# Mutational analysis of a minibinder against a peroxiredoxin

The target was a thioredoxin-dependent peroxiredoxin from Actinomycetes, a type of enzyme that reduces peroxides.

Target sequence: MTTRLSPTDLAPEFSLPVAGGGTISSADLSGKRAIVYFYPAASTPGCTTQACDFRDSLASLQGAGFTVVGISPDPVAKLESFVTSEHLTFPLASDEDKSVATAFGAYGEKKLYGKVVTGIIRSTFVIDAEGRIELAQYNVRATGHVAKLRRDLGIDAA

Starting binder, 74 residues: DSAESIFREMSREMQRQLRRFERRRGRRKARRAARRFLRHFNEFRRQYESGQIKLTEDELWSEFDDMLDAFFAD

The target site comprised the loop and helix around Thr44–Gly46, the Lys110–Tyr113 segment, Arg122 and the Asn139–Thr143 loop. The binder met it mainly through helix 3. All structures and binding outcomes were computed, and none was measured. Each variant was built on, and compared with, the best design so far, termed the reference.

## 1. Glu43Ser/Phe44Ile

Binder Glu43 and Phe44, in helix 2, had no stable target contacts. Swapped into the reference, Glu43Ser/Phe44Ile did not appreciably alter predicted binding and was not kept. Ile44 reached target Tyr113, apparently to little effect.

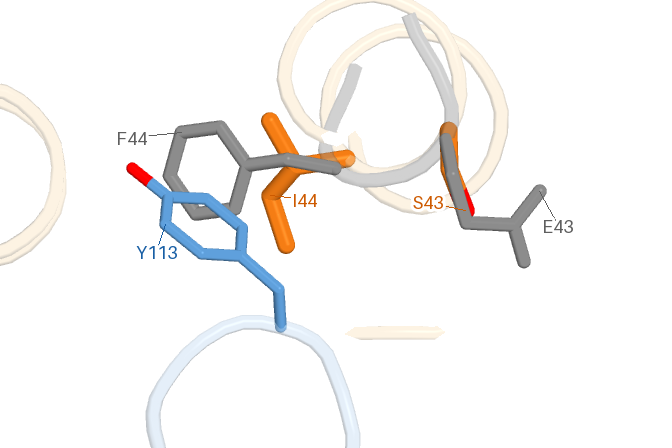
Phe44Ile and Glu43Ser with target Tyr113, showing old side chains in gray, new ones in orange and target residues in blue. Each close-up shows one of several predicted models, with close polar atoms joined by dashes; a bond that most other predictions lack is treated as absent in the text.

## 2. Glu13Asp/Asp69Ser

Binder Glu13 grazed target Thr143, while Asp69 hydrogen-bonded to target Thr44 and the Gly46 backbone and formed a salt bridge with Arg122. The pair seemed to hurt predicted binding severely, and no reliable pose emerged. Serine lacks aspartate's charge and reach, a plausible cause, although Glu13Asp may have contributed.

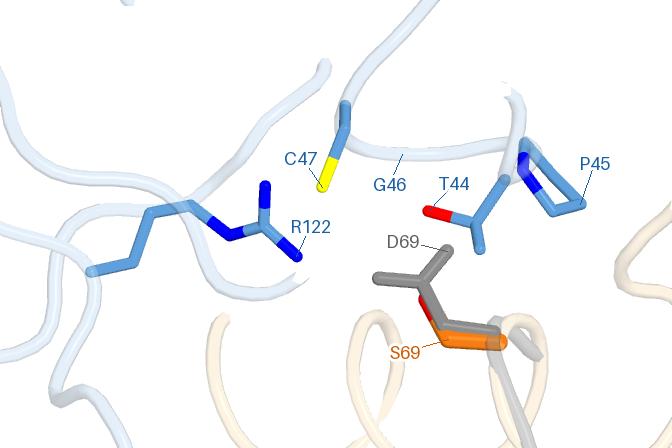
Asp69Ser laid onto the earlier pose, with target Thr44, Gly46 and Arg122.

## 3. Glu43Asn/Phe44Met/Trp61Gln

Of these binder residues, only Trp61 touched the target steadily, packing against Arg141. The result was probably a loss in predicted affinity, and the pose was uncertain. Glutamine may have been a poor substitute for a broad ring lying against arginine.

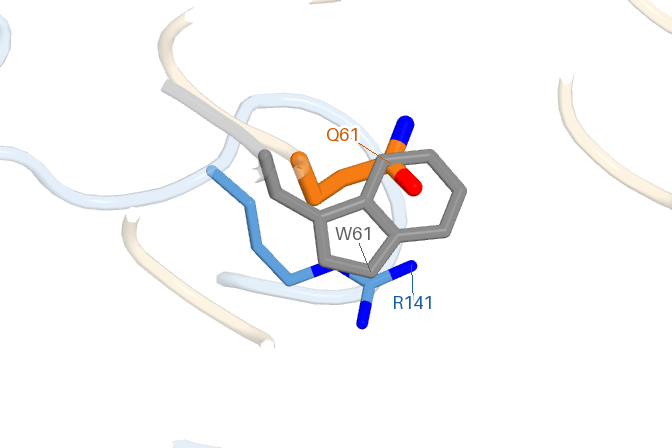
Trp61Gln with target Arg141.

## 4. Asp58Leu/Met67Trp

In binder helix 3, Asp58 brushed target Asn139 and Met67 rested on target Tyr113. Introduced into the reference, these mutations impaired predicted binding. The binder adopted a different pose, with Leu58 on target Val117 and Trp67 on target Pro45. The new hydrophobic contacts apparently did not compensate for the original arrangement.

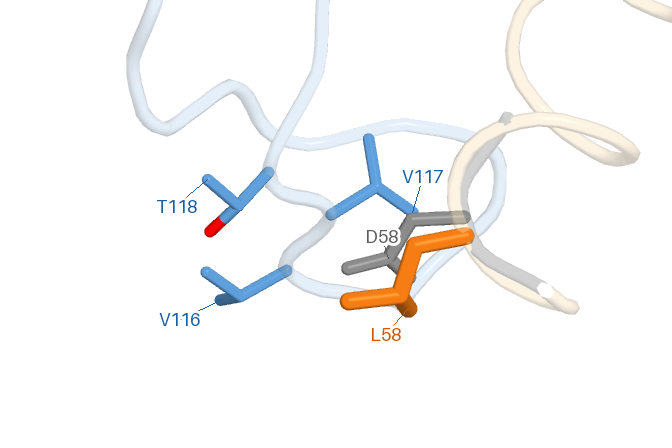
Asp58Leu with target Val116, Val117 and Thr118, the old binder laid onto the new pose.

## 5. Glu9Gln/Asp66Leu/Ala70Lys

Binder Glu9 formed a salt bridge with target Arg141, and Asp66 with target Lys110 and Arg122; Ala70 had no stable contact. The combination appeared very damaging to predicted binding and gave no dependable pose. Removing two acids and adding a lysine likely suited this basic surface poorly.

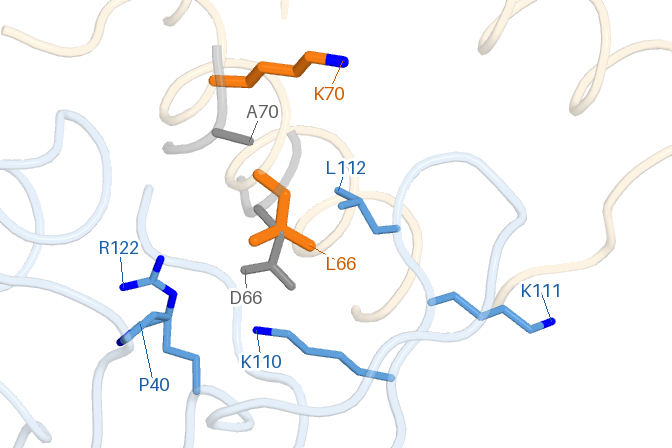
Asp66Leu and Ala70Lys with target Lys110, Lys111, Leu112 and Arg122.

## 6. Met67Leu/Phe71Ala

Binder Met67 packed against target Tyr113, whereas Phe71 had no consistent partner. There was probably no real difference in predicted affinity, and the reference stood. Leu67 preserved the hydrophobic contact, and Ala71 only grazed the same tyrosine.

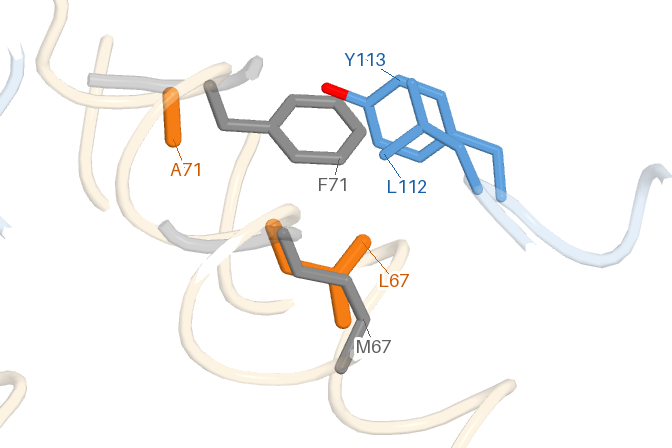
Met67Leu and Phe71Ala with target Leu112 and Tyr113.

## 7. His40Gly/Phe44Leu/Glu63Arg

Binder His40 lay against target Tyr113 and Glu63 against target Lys111, while Phe44 made no lasting contact. Placed in the reference, the three mutations left predicted binding about the same and were not retained. Arg63 still packed on Lys111, Gly40 kept little contact with Tyr113, and binder Phe72 gained packing on target Pro45. Small gains and losses may have cancelled.

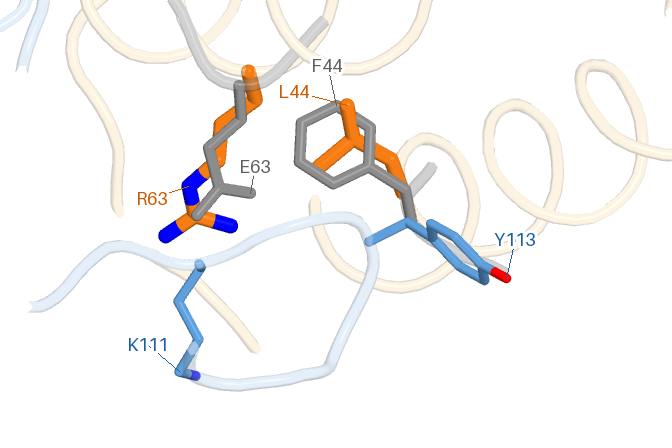
Glu63Arg and Phe44Leu with target Lys111 and Tyr113.

## 8. Glu13Leu/Ser62Tyr/Ala73His

Binder Ser62 packed against target Asn139, while Glu13 and Ala73 lightly touched target Thr143 and Thr44, respectively. This set seemed to hurt predicted binding, and the binder could not be placed reliably. Tyrosine may have crowded the space beside Asn139, though its effect was not isolated.

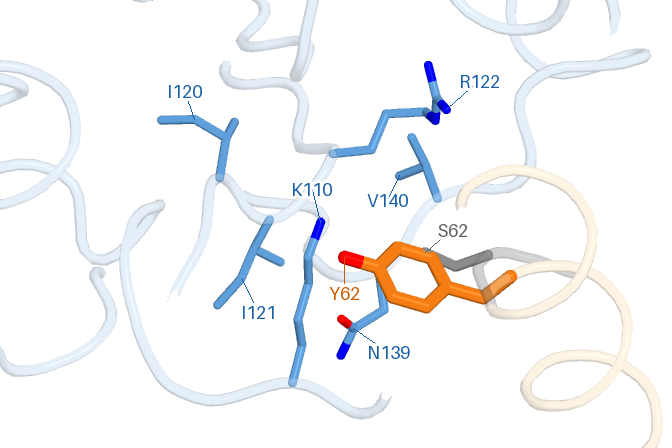
Ser62Tyr with target Lys110, Arg122, Asn139 and Val140.

## 9. Glu13Gly/Glu43Asp/Glu63Asp

Among these binder glutamates, Glu63 packed on target Lys111, Glu13 skimmed target Thr143 and Glu43 had no regular partner. The model indicated a probable loss in affinity, without a trustworthy pose. Glycine may have destabilized helix 1, and the shorter Asp63 may have fallen short of Lys111.

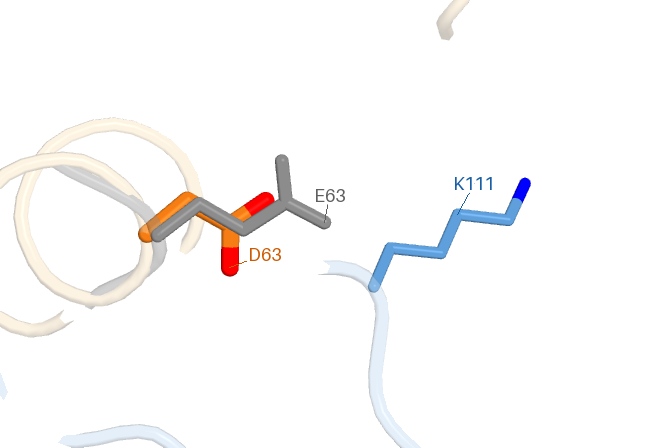
Glu63Asp with target Lys111.

## 10. Glu49Leu/Lys54Arg/Phe71Ala

Binder Glu49 (helix 2), Lys54 (a loop) and Phe71 (helix 3) all lacked stable target contacts. Together, the mutations boosted predicted binding, and this variant became the reference.

Of the new residues, only Ala71 reached the target, grazing Tyr113. Elsewhere, binder Asp66 gained packing on target Lys110 and the Met67 backbone hydrogen-bonded to target Tyr113, while Asp69 lost its hydrogen bond to target Thr44. Helix 3 may have settled differently, but the contacts did not identify the mutation responsible.

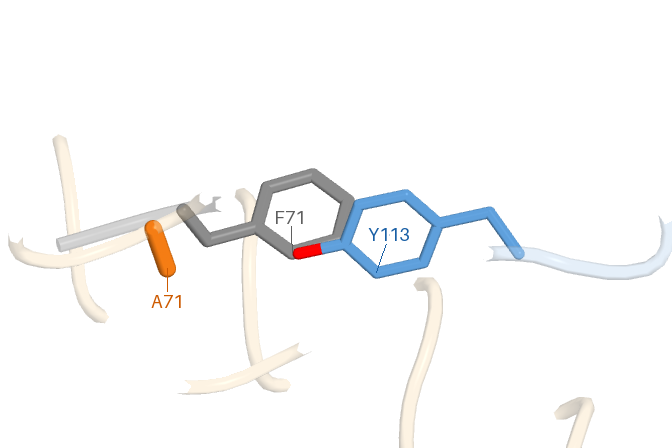
Phe71Ala with target Tyr113.

## 11. His40Ile/Ser62Thr/Asp69Ser

Binder His40 contacted target Tyr113 and Ser62 contacted target Asn139; Asp69 engaged target Thr44, Pro45, Gly46 and Arg122. The mutations seemed detrimental to predicted binding. In an altered pose, Ile40 met target Pro45, Thr62 hydrogen-bonded to target Lys110 and Ser69 scarcely reached target Arg141. As in variant 2, losing Asp69 may have removed an anchor.

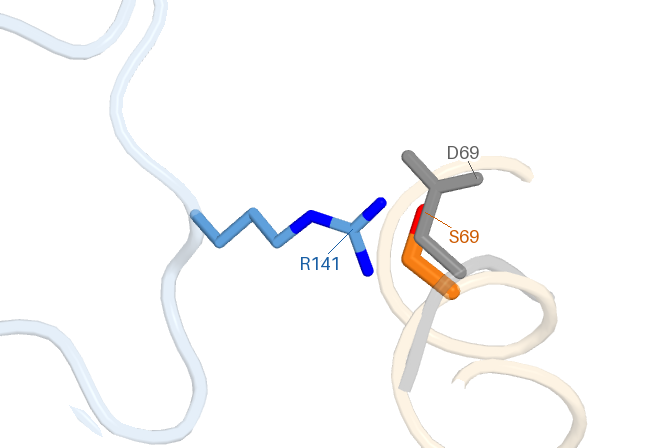
Asp69Ser with target Arg141, the old binder laid onto the new pose.

## 12. Ser62His/Glu63Gln/Phe72Val

Binder Ser62 packed on target Asn139 and Phe72 on target Pro45, while Glu63 now only brushed target Lys111. The outcome was probably a large loss in predicted affinity. All three new residues still contacted those partners, and Val72 also met target Thr44, so the contacts did not explain the drop.

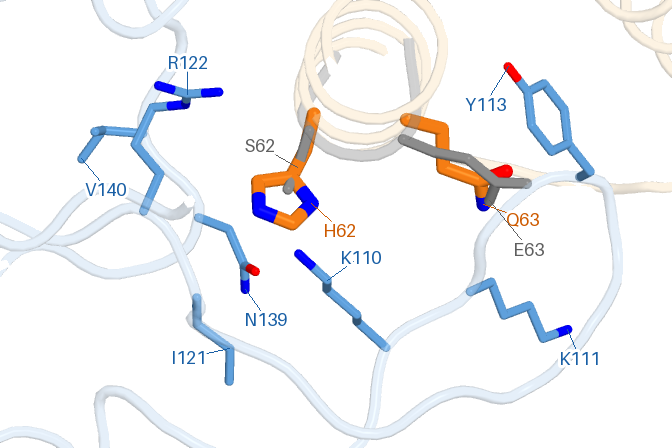
Ser62His and Glu63Gln with target Lys110, Lys111 and Asn139.

## 13. Glu63Arg/Ala73Pro

Binder Glu63 had marginal contact with target Lys111, as did Ala73, in the terminal loop, with target Thr44 and Pro45. Swapped into the reference, the pair improved predicted binding and was carried forward.

Arg63 packed on Lys111, and Pro73 grazed Thr44. Binder Glu57 and Asp58 took over from Glu9 in forming salt bridges with target Arg141. Binder Asp69 regained its hydrogen bond to Thr44, and Ser62 lost its packing on target Asn139. Since Glu63Arg had also appeared in the neutral variant 7, the gain may have depended on proline stiffening the tail or on the changed background.

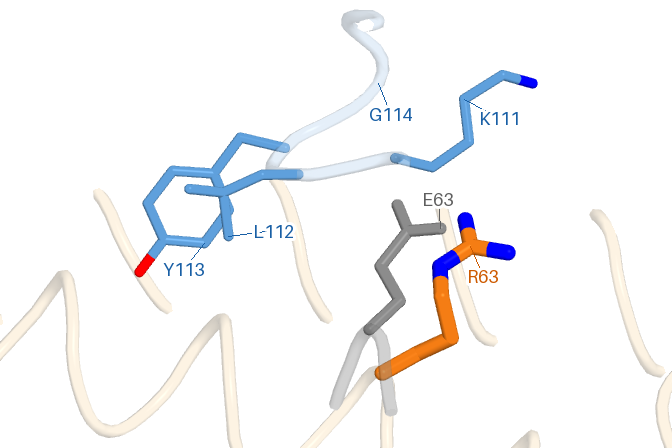
Glu63Arg with target Lys111, Leu112 and Tyr113.

## 14. Met67Leu/Leu68Ala

Binder Met67 packed on target Tyr113 and hydrogen-bonded to it through the backbone, and Leu68 covered target Pro45. The pair seemed to weaken predicted binding sharply. Leu67 kept the packing without the hydrogen bond, Ala68 hardly reached Pro45, and binder Asp66 lost its salt bridge to target Arg122. Met67Leu had been tolerated in variant 6, which pointed to lost bulk at position 68, although the background differed.

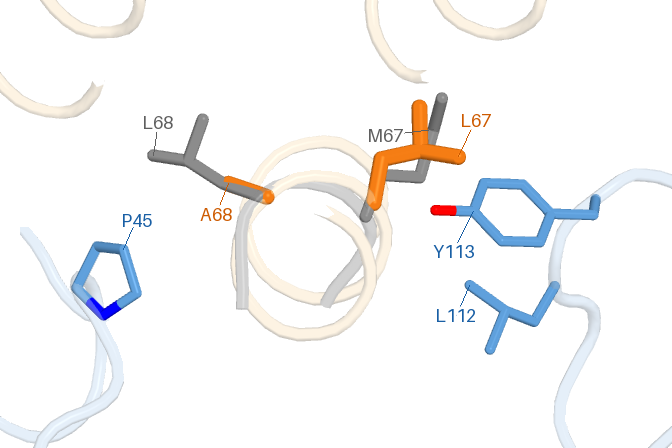
Met67Leu and Leu68Ala with target Pro45, Leu112 and Tyr113.

## 15. Gln17Trp/Lys29Arg/His40Gly

Binder Gln17, in helix 1, packed on target Pro45, and His40 on target Tyr113; Lys29 had no steady partner. The result was probably a gain in predicted affinity, and the variant became the reference. Trp17 spanned target Pro45 and Thr48, Arg29 remained unengaged and Gly40 only skimmed Tyr113. The broad indole ring on this nonpolar patch was the likeliest contributor, though it was not tested alone.

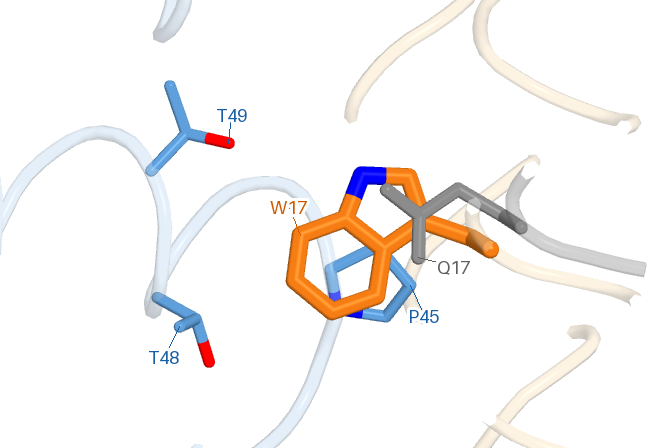
Gln17Trp with target Pro45, Thr48 and Thr49.

## 16. Asp58Glu/Ser62Trp/Ala71Ile

Binder Asp58 formed a salt bridge with target Arg141, Ser62 hydrogen-bonded to the target Asn139 backbone, and Ala71 grazed target Tyr113. Added to the reference, the mutations greatly impaired predicted binding. The pose changed: Glu58 met target Val117 and Thr118, Trp62 lay on target Pro40 and Thr118–Ile120, and Ile71 had no stable contact. Tryptophan may have been too large for serine's original position.

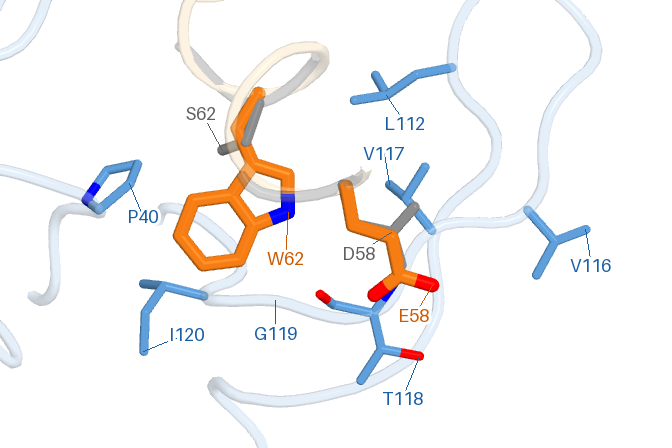
Ser62Trp and Asp58Glu with target Pro40 and Val117–Ile120, the old binder laid onto the new pose.

## Final design and preferences of the target

Variant 15 was the best overall, combining the mutations of variants 10, 13 and 15. It was predicted to bind far better than the starting design, with a confidently modelled interface.

Final sequence: DSAESIFREMSREMQRWLRRFERRRGRRRARRAARRFLRGFNEFRRQYLSGQIRLTEDELWSRFDDMLDAAFPD

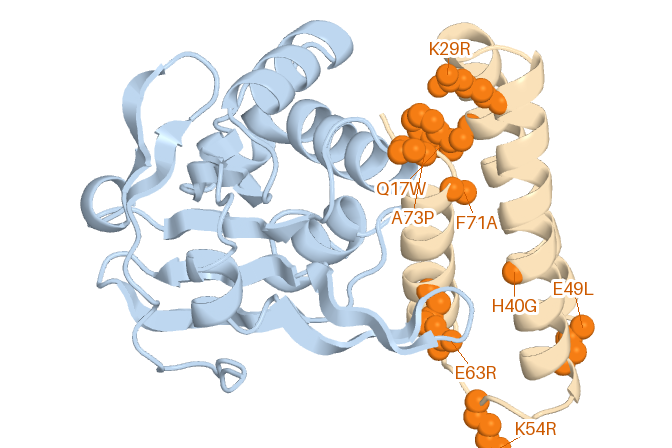
The final complex, with the target in pale blue, the binder in pale orange and side chains differing from the start as orange spheres.

The predictions favored an acidic face on binder helix 3. Asp66 and Asp69 paired with target Arg122, with Asp66 also engaging Lys110 and Asp69 hydrogen-bonding to Thr44 and the Gly46 backbone. Binder Glu57 and Asp58 paired with target Arg141, against which Trp61 packed, and Asp65 hydrogen-bonded to the target Ala142 backbone.

They also favored large hydrophobic side chains around target Pro45, supplied by binder Trp17, Leu68 and Phe72. Binder Met67 covered target Leu112 and Tyr113, and the long Arg63 side chain lay against target Lys111.

Binder position 62 appeared best left as serine, since every variant that enlarged it fared worse. The predictions likewise disfavored variants that removed the charge at binder positions 66 or 69, shrank Trp61, Leu68 or Phe72, or replaced Asp58 or Glu13. Because mutations always came in groups, these preferences for individual positions remained inferences.